The target is a T6SS immunity protein Tdi1 C-terminal domain-containing protein from Pseudomonadota.

Target sequence: MRRTLLALFASLFSTATPAADALYQLIKPAPLARLGCWARHYPAYREVVGYSVLGHFFLRDPATHEYIVLHPFKKAAKSYGSFDTVAAFEHAVLKDPGFVEYVFRPEHVQAVRGRLGALKADQVYIPEPYPVLGGRAGPESYGKGNVWVFIDLVGQVQGLC

Starting minibinder sequence: MKVRIWYSKKKKIYYVAVYDDDNDQIGAELVKTDLTAEELIEELKKSGKYDFGDKDVKFEIVV

Predicted structure:
Amino acid sequence: MRRTLLALFASLFSTATPAADALYQLIKPAPLARLGCWARHYPAYREVVGYSVLGHFFLRDPATHEYIVLHPFKKAAKSYGSFDTVAAFEHAVLKDPGFVEYVFRPEHVQAVRGRLGALKADQVYIPEPYPVLGGRAGPESYGKGNVWVFIDLVGQVQGLC
Amino acid sequence: MKVRIWYSKKKKIYYVAVYDDDNDQIGAELVKTDLTAEELIEELKKSGKYDFGDKDVKFEIVV
Repeated sequence: MRRTLLALFASLFSTATPAADALYQLIKPAPLARLGCWARHYPAYREVVGYSVLGHFFLRDPATHEYIVLHPFKKAAKSYGSFDTVAAFEHAVLKDPGFVEYVFRPEHVQAVRGRLGALKADQVYIPEPYPVLGGRAGPESYGKGNVWVFIDLVGQVQGLC
Repeated sequence: MKVRIWYSKKKKIYYVAVYDDDNDQIGAELVKTDLTAEELIEELKKSGKYDFGDKDVKFEIVV
């Protein structure tokens, strides 16, 4: 009986299922090419290690261990320096209260999620229309969709290809 | 199925988004054209890119 319970708990901890109220997700590193039009503009950051529910992307340079956070609607990225592991980056940056408040915006996400429900795998909340197209990005003006389609389209709107 | 169309006068493009009945985005594209939004809708229907067949599809032009 105790061995079966331990196996169940280990399986639950090893699954990649995001929590219903999560603000971001770490993933098995994906190639930079998954970012579509963005890839040629960040060539050193060859690994995508995660994204927020609002579509910020976490990129890593595997040679230097430098992490950057891509803000698609700002057409910009910010470096947070180097970390030995993604867990160290997560603890120092993604869990930092200031970063959480200003980048992940938990109250805003709560309002959006309350209207739209939880995300499916590989989904993000998408402002409709994008801010660069004149949208106000109020919580009433969101949809949800595939993260990889989202990032490529935003790159196209931003003129990156 | 629902289709929402935004026009950016500054960028001179349409953003077209297609949603299923769960309000999940299942398709999206940028269209640079001189067509009006209504003419663009007719071109989307003719193109066959999205299966608008027997479905009850709502088109929304967002200003």

All structures here are computer models, and every effect on binding is predicted from them rather than measured.

## Design 1

Making the swaps Q25→N + E29→L in the starting binder leaves predicted binding essentially unchanged. Loop residue 25 hydrogen-bonds to target K144 backbone to backbone, which either side chain allows. In strand 3, E29 only grazes target L153, and leucine finds no lasting contact. The starting sequence remains the running best.

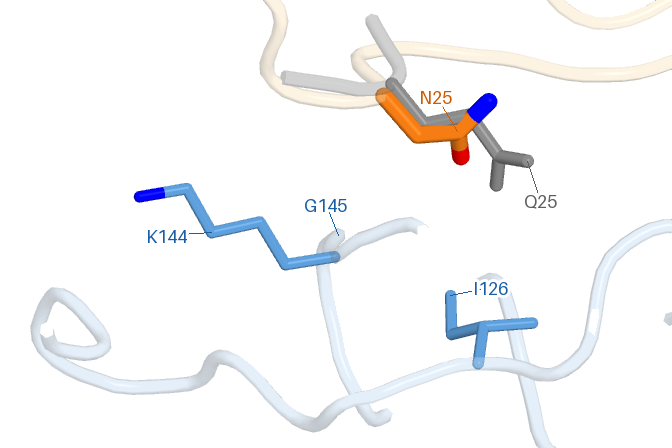
Q25→N beside target I126, K144 and G145, with the old side chain gray, the new one orange and target residues blue. Throughout, dashed lines are the polar contacts of just the one model drawn; some don't hold up in repeat predictions, and the text doesn't count them.

## Design 2

Y19→K + Q25→N + E29→L outperforms the starting binder in silico by a wide margin. In strand 2, Y19 lies against target E128 and hydrogen-bonds to it; lysine forms a salt bridge instead. Binder Y15 and N25 now hydrogen-bond to that same glutamate, while binder R4 gives up its salt bridge there.

Only Y19→K separates this design from design 1, so lysine accounts for the gain in this background. It probably both complements the carboxylate's charge and leaves room for neighboring donors. All three swaps enter the running best.

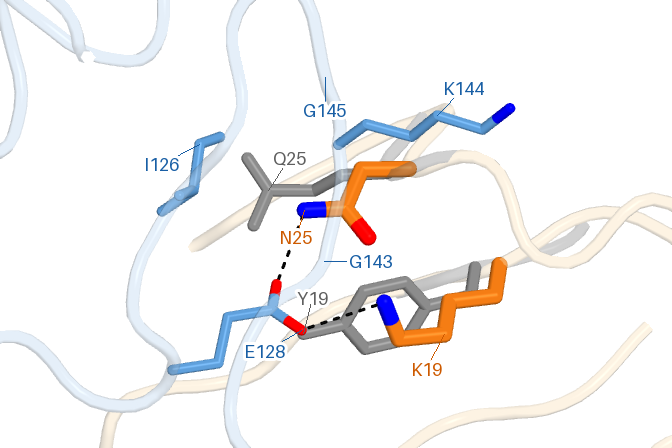
Q25→N and Y19→K with target I126, E128 and K144.

## Design 3

With A28→V, the modelled interface improves. Alanine in strand 3 scarcely reaches target V149 and L153, whereas valine rests against L153, on a target helix. Binder Y15 also regains contact with target L133. The added methyl groups plausibly bury more nonpolar surface, and V28 joins the running best.

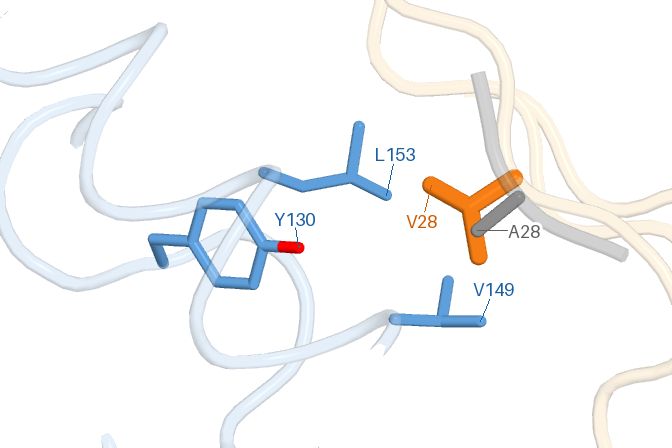
A28→V with target Y130, V149 and L153.

## Design 4

The reversal K19→Y is predicted to weaken binding greatly. Tyrosine still hydrogen-bonds to target E128, but the salt bridge disappears, as do the bonds from binder Y15 and N25 to that residue. This suggests that lysine supports a whole polar network, and K19 stays.

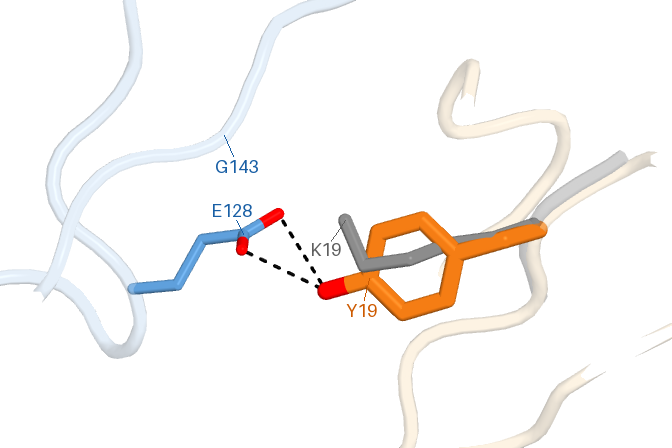
K19→Y with target E128 and G143.

## Design 5

Y15→M + N25→Q substantially underperforms the running best in silico. Methionine in strand 2 preserves contact with target P129, Y130 and L133 but cannot replace tyrosine's hydrogen bond to E128. Glutamine keeps the hydrogen bonds of binder N25. The missing hydroxyl is thus a reasonable suspect, although nearby loop contacts also shift and neither swap is isolated. Neither is kept.

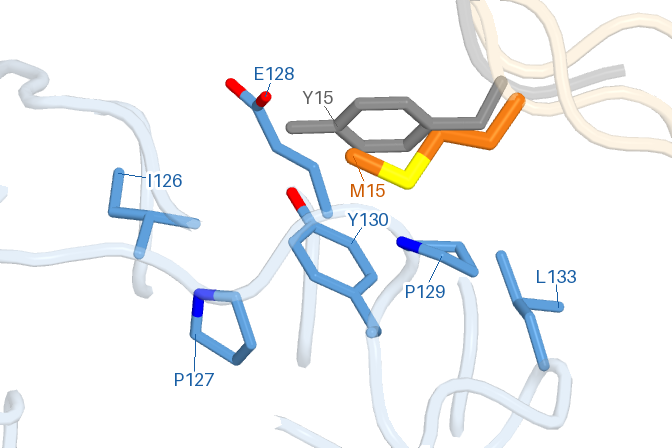
Y15→M with target E128, P129, Y130 and L133.

## Design 6

After W6→Y + L30→A, predicted binding is sharply reduced. In the running best, W6 in strand 1 covers target E128 and P129, and L30 in strand 3 meets target L153 and V157. Smaller side chains may cover these patches poorly, but the variant cannot be placed reliably on the target, so its contacts are unknown. Both swaps are dropped.

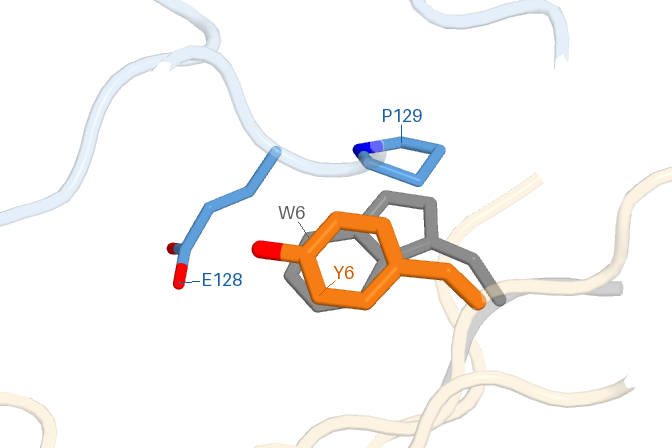
W6→Y near target E128 and P129, with the variant overlaid on the earlier design's pose.

## Design 7

W6→L + N25→L is predicted to destabilize the complex markedly. Binder L6 only skims target E128 and P129. Binder L25 meets target I126 and retains the backbone bond to K144, but cannot hydrogen-bond to E128. Binder Y15 loses its bond to that glutamate too, although R4 regains its salt bridge. Both looser packing and a depleted polar network may contribute, and the running best stands.

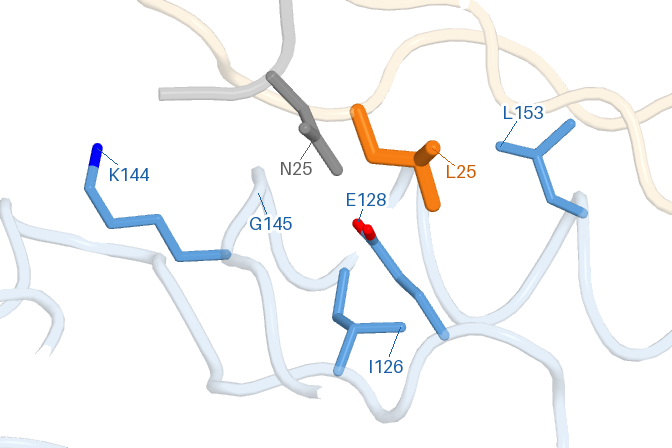
N25→L with target I126, E128 and K144.

## Design 8

With A17→E, the modelled interface deteriorates severely. This strand 2 alanine sits just within reach of target E128, so glutamate would probably bring crowding and charge repulsion. No dependable bound arrangement emerges to confirm either explanation. Alanine is retained.

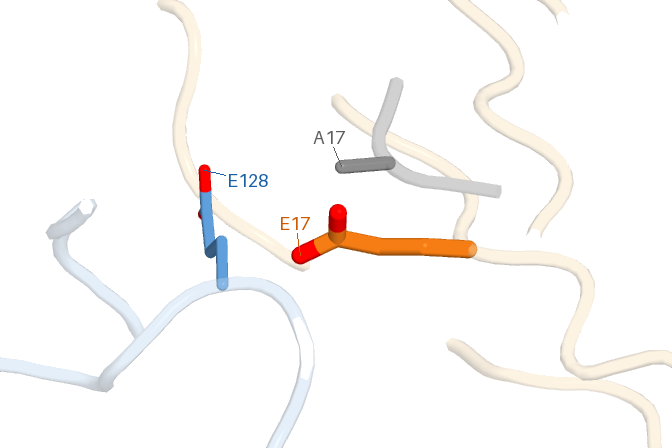
A17→E beside target E128.

## Design 9

For W6→S + Y15→Q + N25→Y, predicted binding is greatly reduced. All three original side chains touch target E128, and the two aromatics also lie against target P129. Removing those rings while enlarging residue 25 could spoil the fit, but the binder's placement is too uncertain to show new contacts. None of the swaps is carried forward.

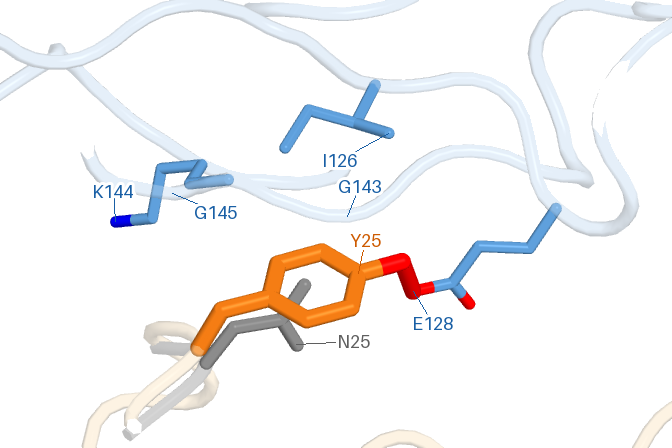
N25→Y with target I126, E128 and K144.

## Design 10

S8→K + K19→L + N25→D underperforms heavily in silico. Binder S8, in strand 1, ordinarily hydrogen-bonds to the backbone of target L133. The other swaps remove a positive charge and add a negative one near target E128, which is likely unfavorable. Without a trustworthy model of this complex the cause remains open, and the running best is unchanged.

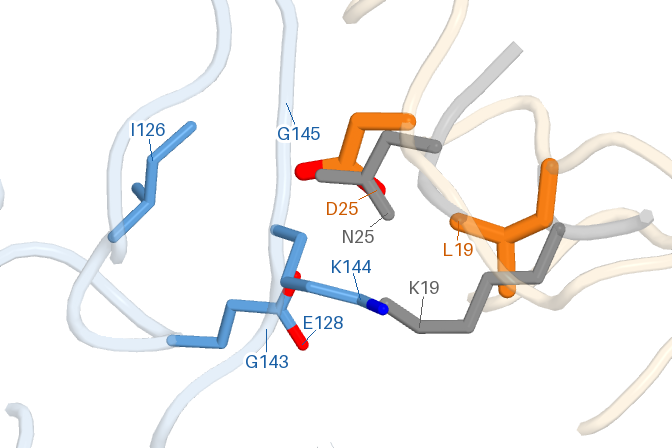
N25→D and K19→L with target I126, E128 and K144.

## Design 11

The combination W6→H + D24→F + V28→F is predicted to weaken binding considerably. Histidine offers target P129 a smaller ring, binder F24 cannot reproduce aspartate's salt bridges to target K120 and K144, and binder F28 may crowd target L153. These remain possibilities, since the model settles on no convincing binding geometry. The swaps are discarded.

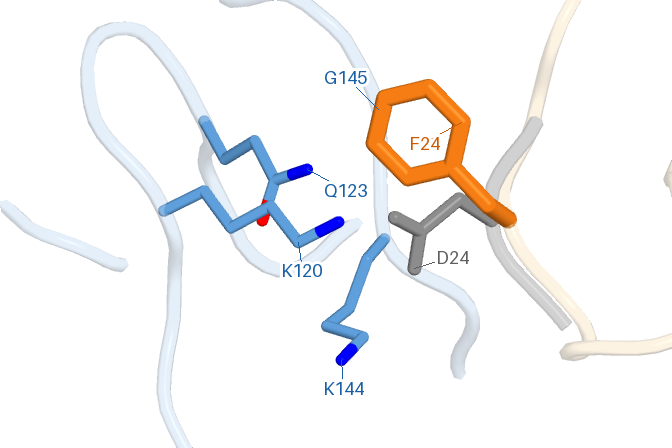
D24→F with target K120, Q123 and K144.

## Design 12

With W6→L + N25→E, predicted binding falls steeply, and both swaps are set aside. The new contacts cannot be established with confidence. As in design 7, leucine may leave target E128 and P129 poorly covered, while glutamate replaces a hydrogen-bond donor to E128 with a like charge.

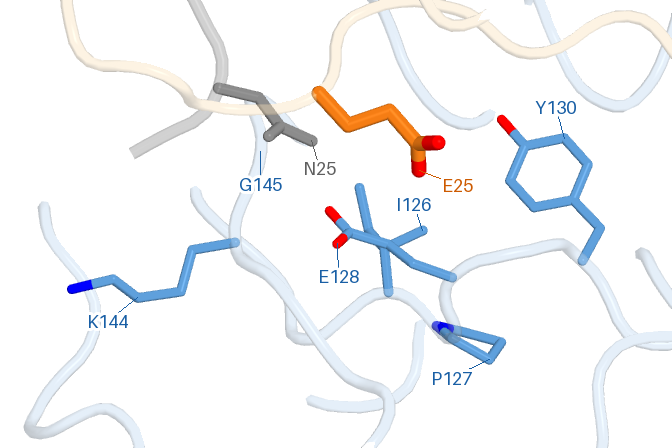
N25→E with target I126, E128 and K144.

## Design 13

N25→D alone is predicted to destabilize the complex strongly. Aspartate keeps both the backbone bond and the packing with target K144, but the hydrogen bond to target E128 gives way to a close approach of negative charges. Because the two side chains are nearly the same shape, the result points to charge and donor ability. N25 stays.

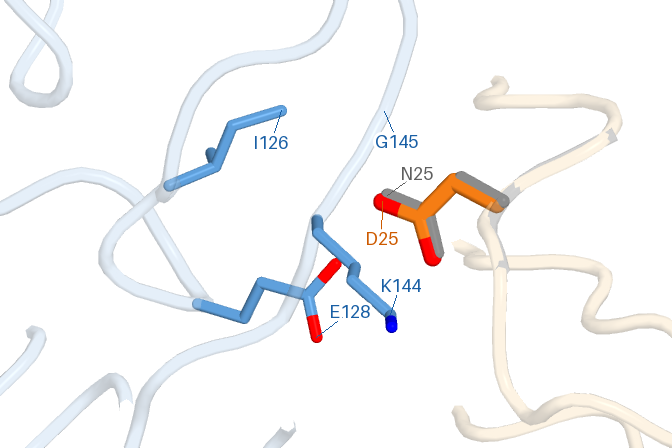
N25→D with target I126, E128 and K144.

## Design 14

Under K11→E + Y15→E + K19→L, the modelled interface deteriorates. Loop residue 11 still touches target L133. Binder E15 stays against target P129, Y130 and L133, but hydrogen-bonds to the Y130 backbone instead of E128. The binder also loses the K19 salt bridge and the N25 bond to that glutamate.

The decline is milder than in design 4, perhaps because binder R4 bridges to target E128 and binder V28 gains contact with target Y130 and V157. The running best is kept.

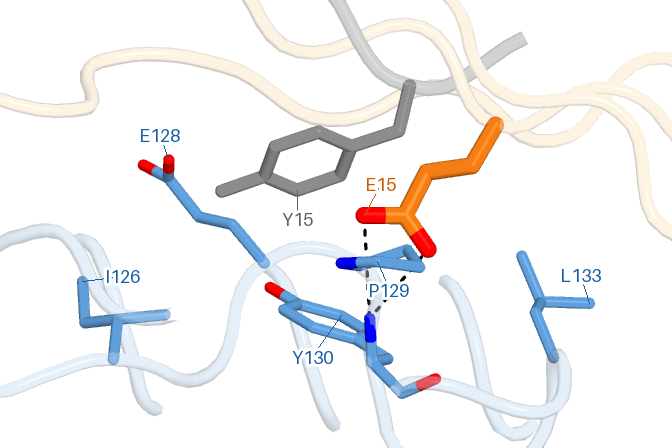
Y15→E with target E128, P129, Y130 and L133.

## Design 15

N25→I underperforms the running best in silico by a large margin. Isoleucine nestles against target I126, E128, G143 and K144 and preserves the backbone bond, but offers E128 no hydrogen bond. Added nonpolar contact appears to be a poor substitute for a donor beside this carboxylate, so asparagine remains.

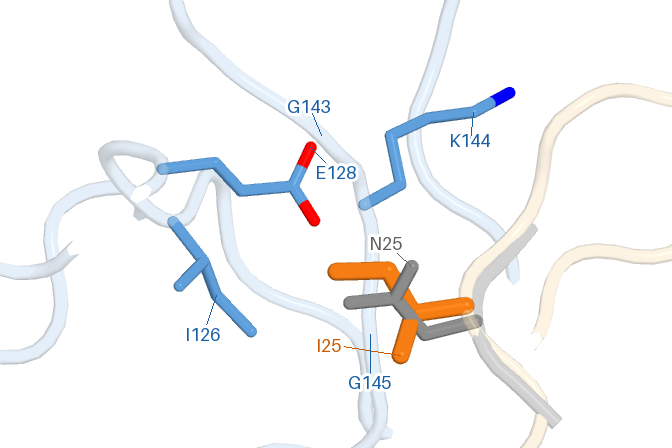
N25→I with target I126, E128, G143 and K144.

## Design 16

S8→N + D24→A is predicted to strengthen binding. Asparagine maintains serine's contact and hydrogen bond with target L133. Alanine still touches target K144, but surrenders the salt bridges to K120 and K144 and the hydrogen bond to Q123. Meanwhile, binder D22 moves its salt bridge from target K120 to K144 and adds a backbone hydrogen bond there.

That rearrangement may offset the losses, but the contacts do not clearly explain the gain, and neither swap can be credited alone. Both enter the running best.

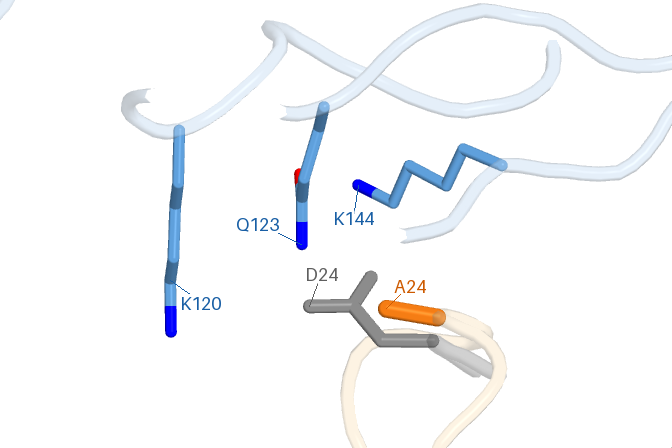
D24→A with target K120, Q123 and K144.

## The resulting binder

Design 16 is the best overall and far outperforms the starting binder in silico, with a confidently modelled interface. It carries S8→N + Y19→K + D24→A + Q25→N + A28→V + E29→L.

Final sequence: MKVRIWYNKKKKIYYVAVKDDDNANIGVLLVKTDLTAEELIEELKKSGKYDFGDKDVKFEIVV

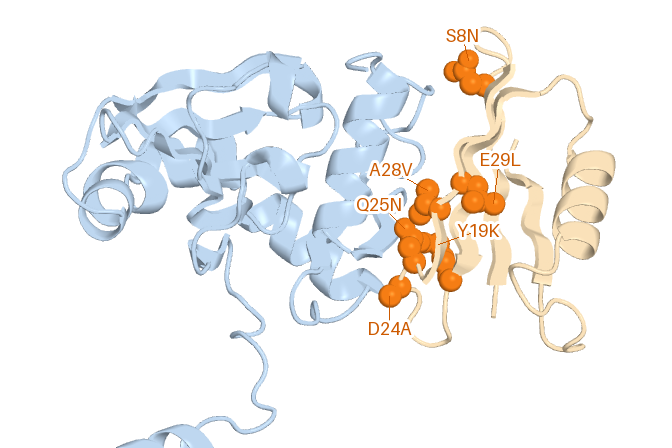
The whole final complex, with the target pale blue, the binder pale orange and side chains that differ from the start as orange spheres.

## What the target wants

Above all, the predictions favor surrounding target E128 with complementary polar groups: lysine at binder position 19, and hydrogen-bond donors such as asparagine at 25 and tyrosine at 15. Single swaps support the first two, while the evidence for Y15 comes from combinations.

Around this center, they favor nonpolar coverage, with binder W6 on target P129, binder Y15 on target Y130 and L133, and binder V28 and L30 on the target helix bearing L153 and V157. Only valine's benefit is isolated. At the edges, the best model has binder N8 bonding to the backbone of target L133, and binder D22, A24 and N25 holding target K144; an acid at position 24 is dispensable in this setting.

The predictions disfavor acidic residues at binder positions 17 and 25, hydrophobic replacements for N25 and loss of the positive charge at 19. Replacing W6 also looks risky, although every such design carries other swaps.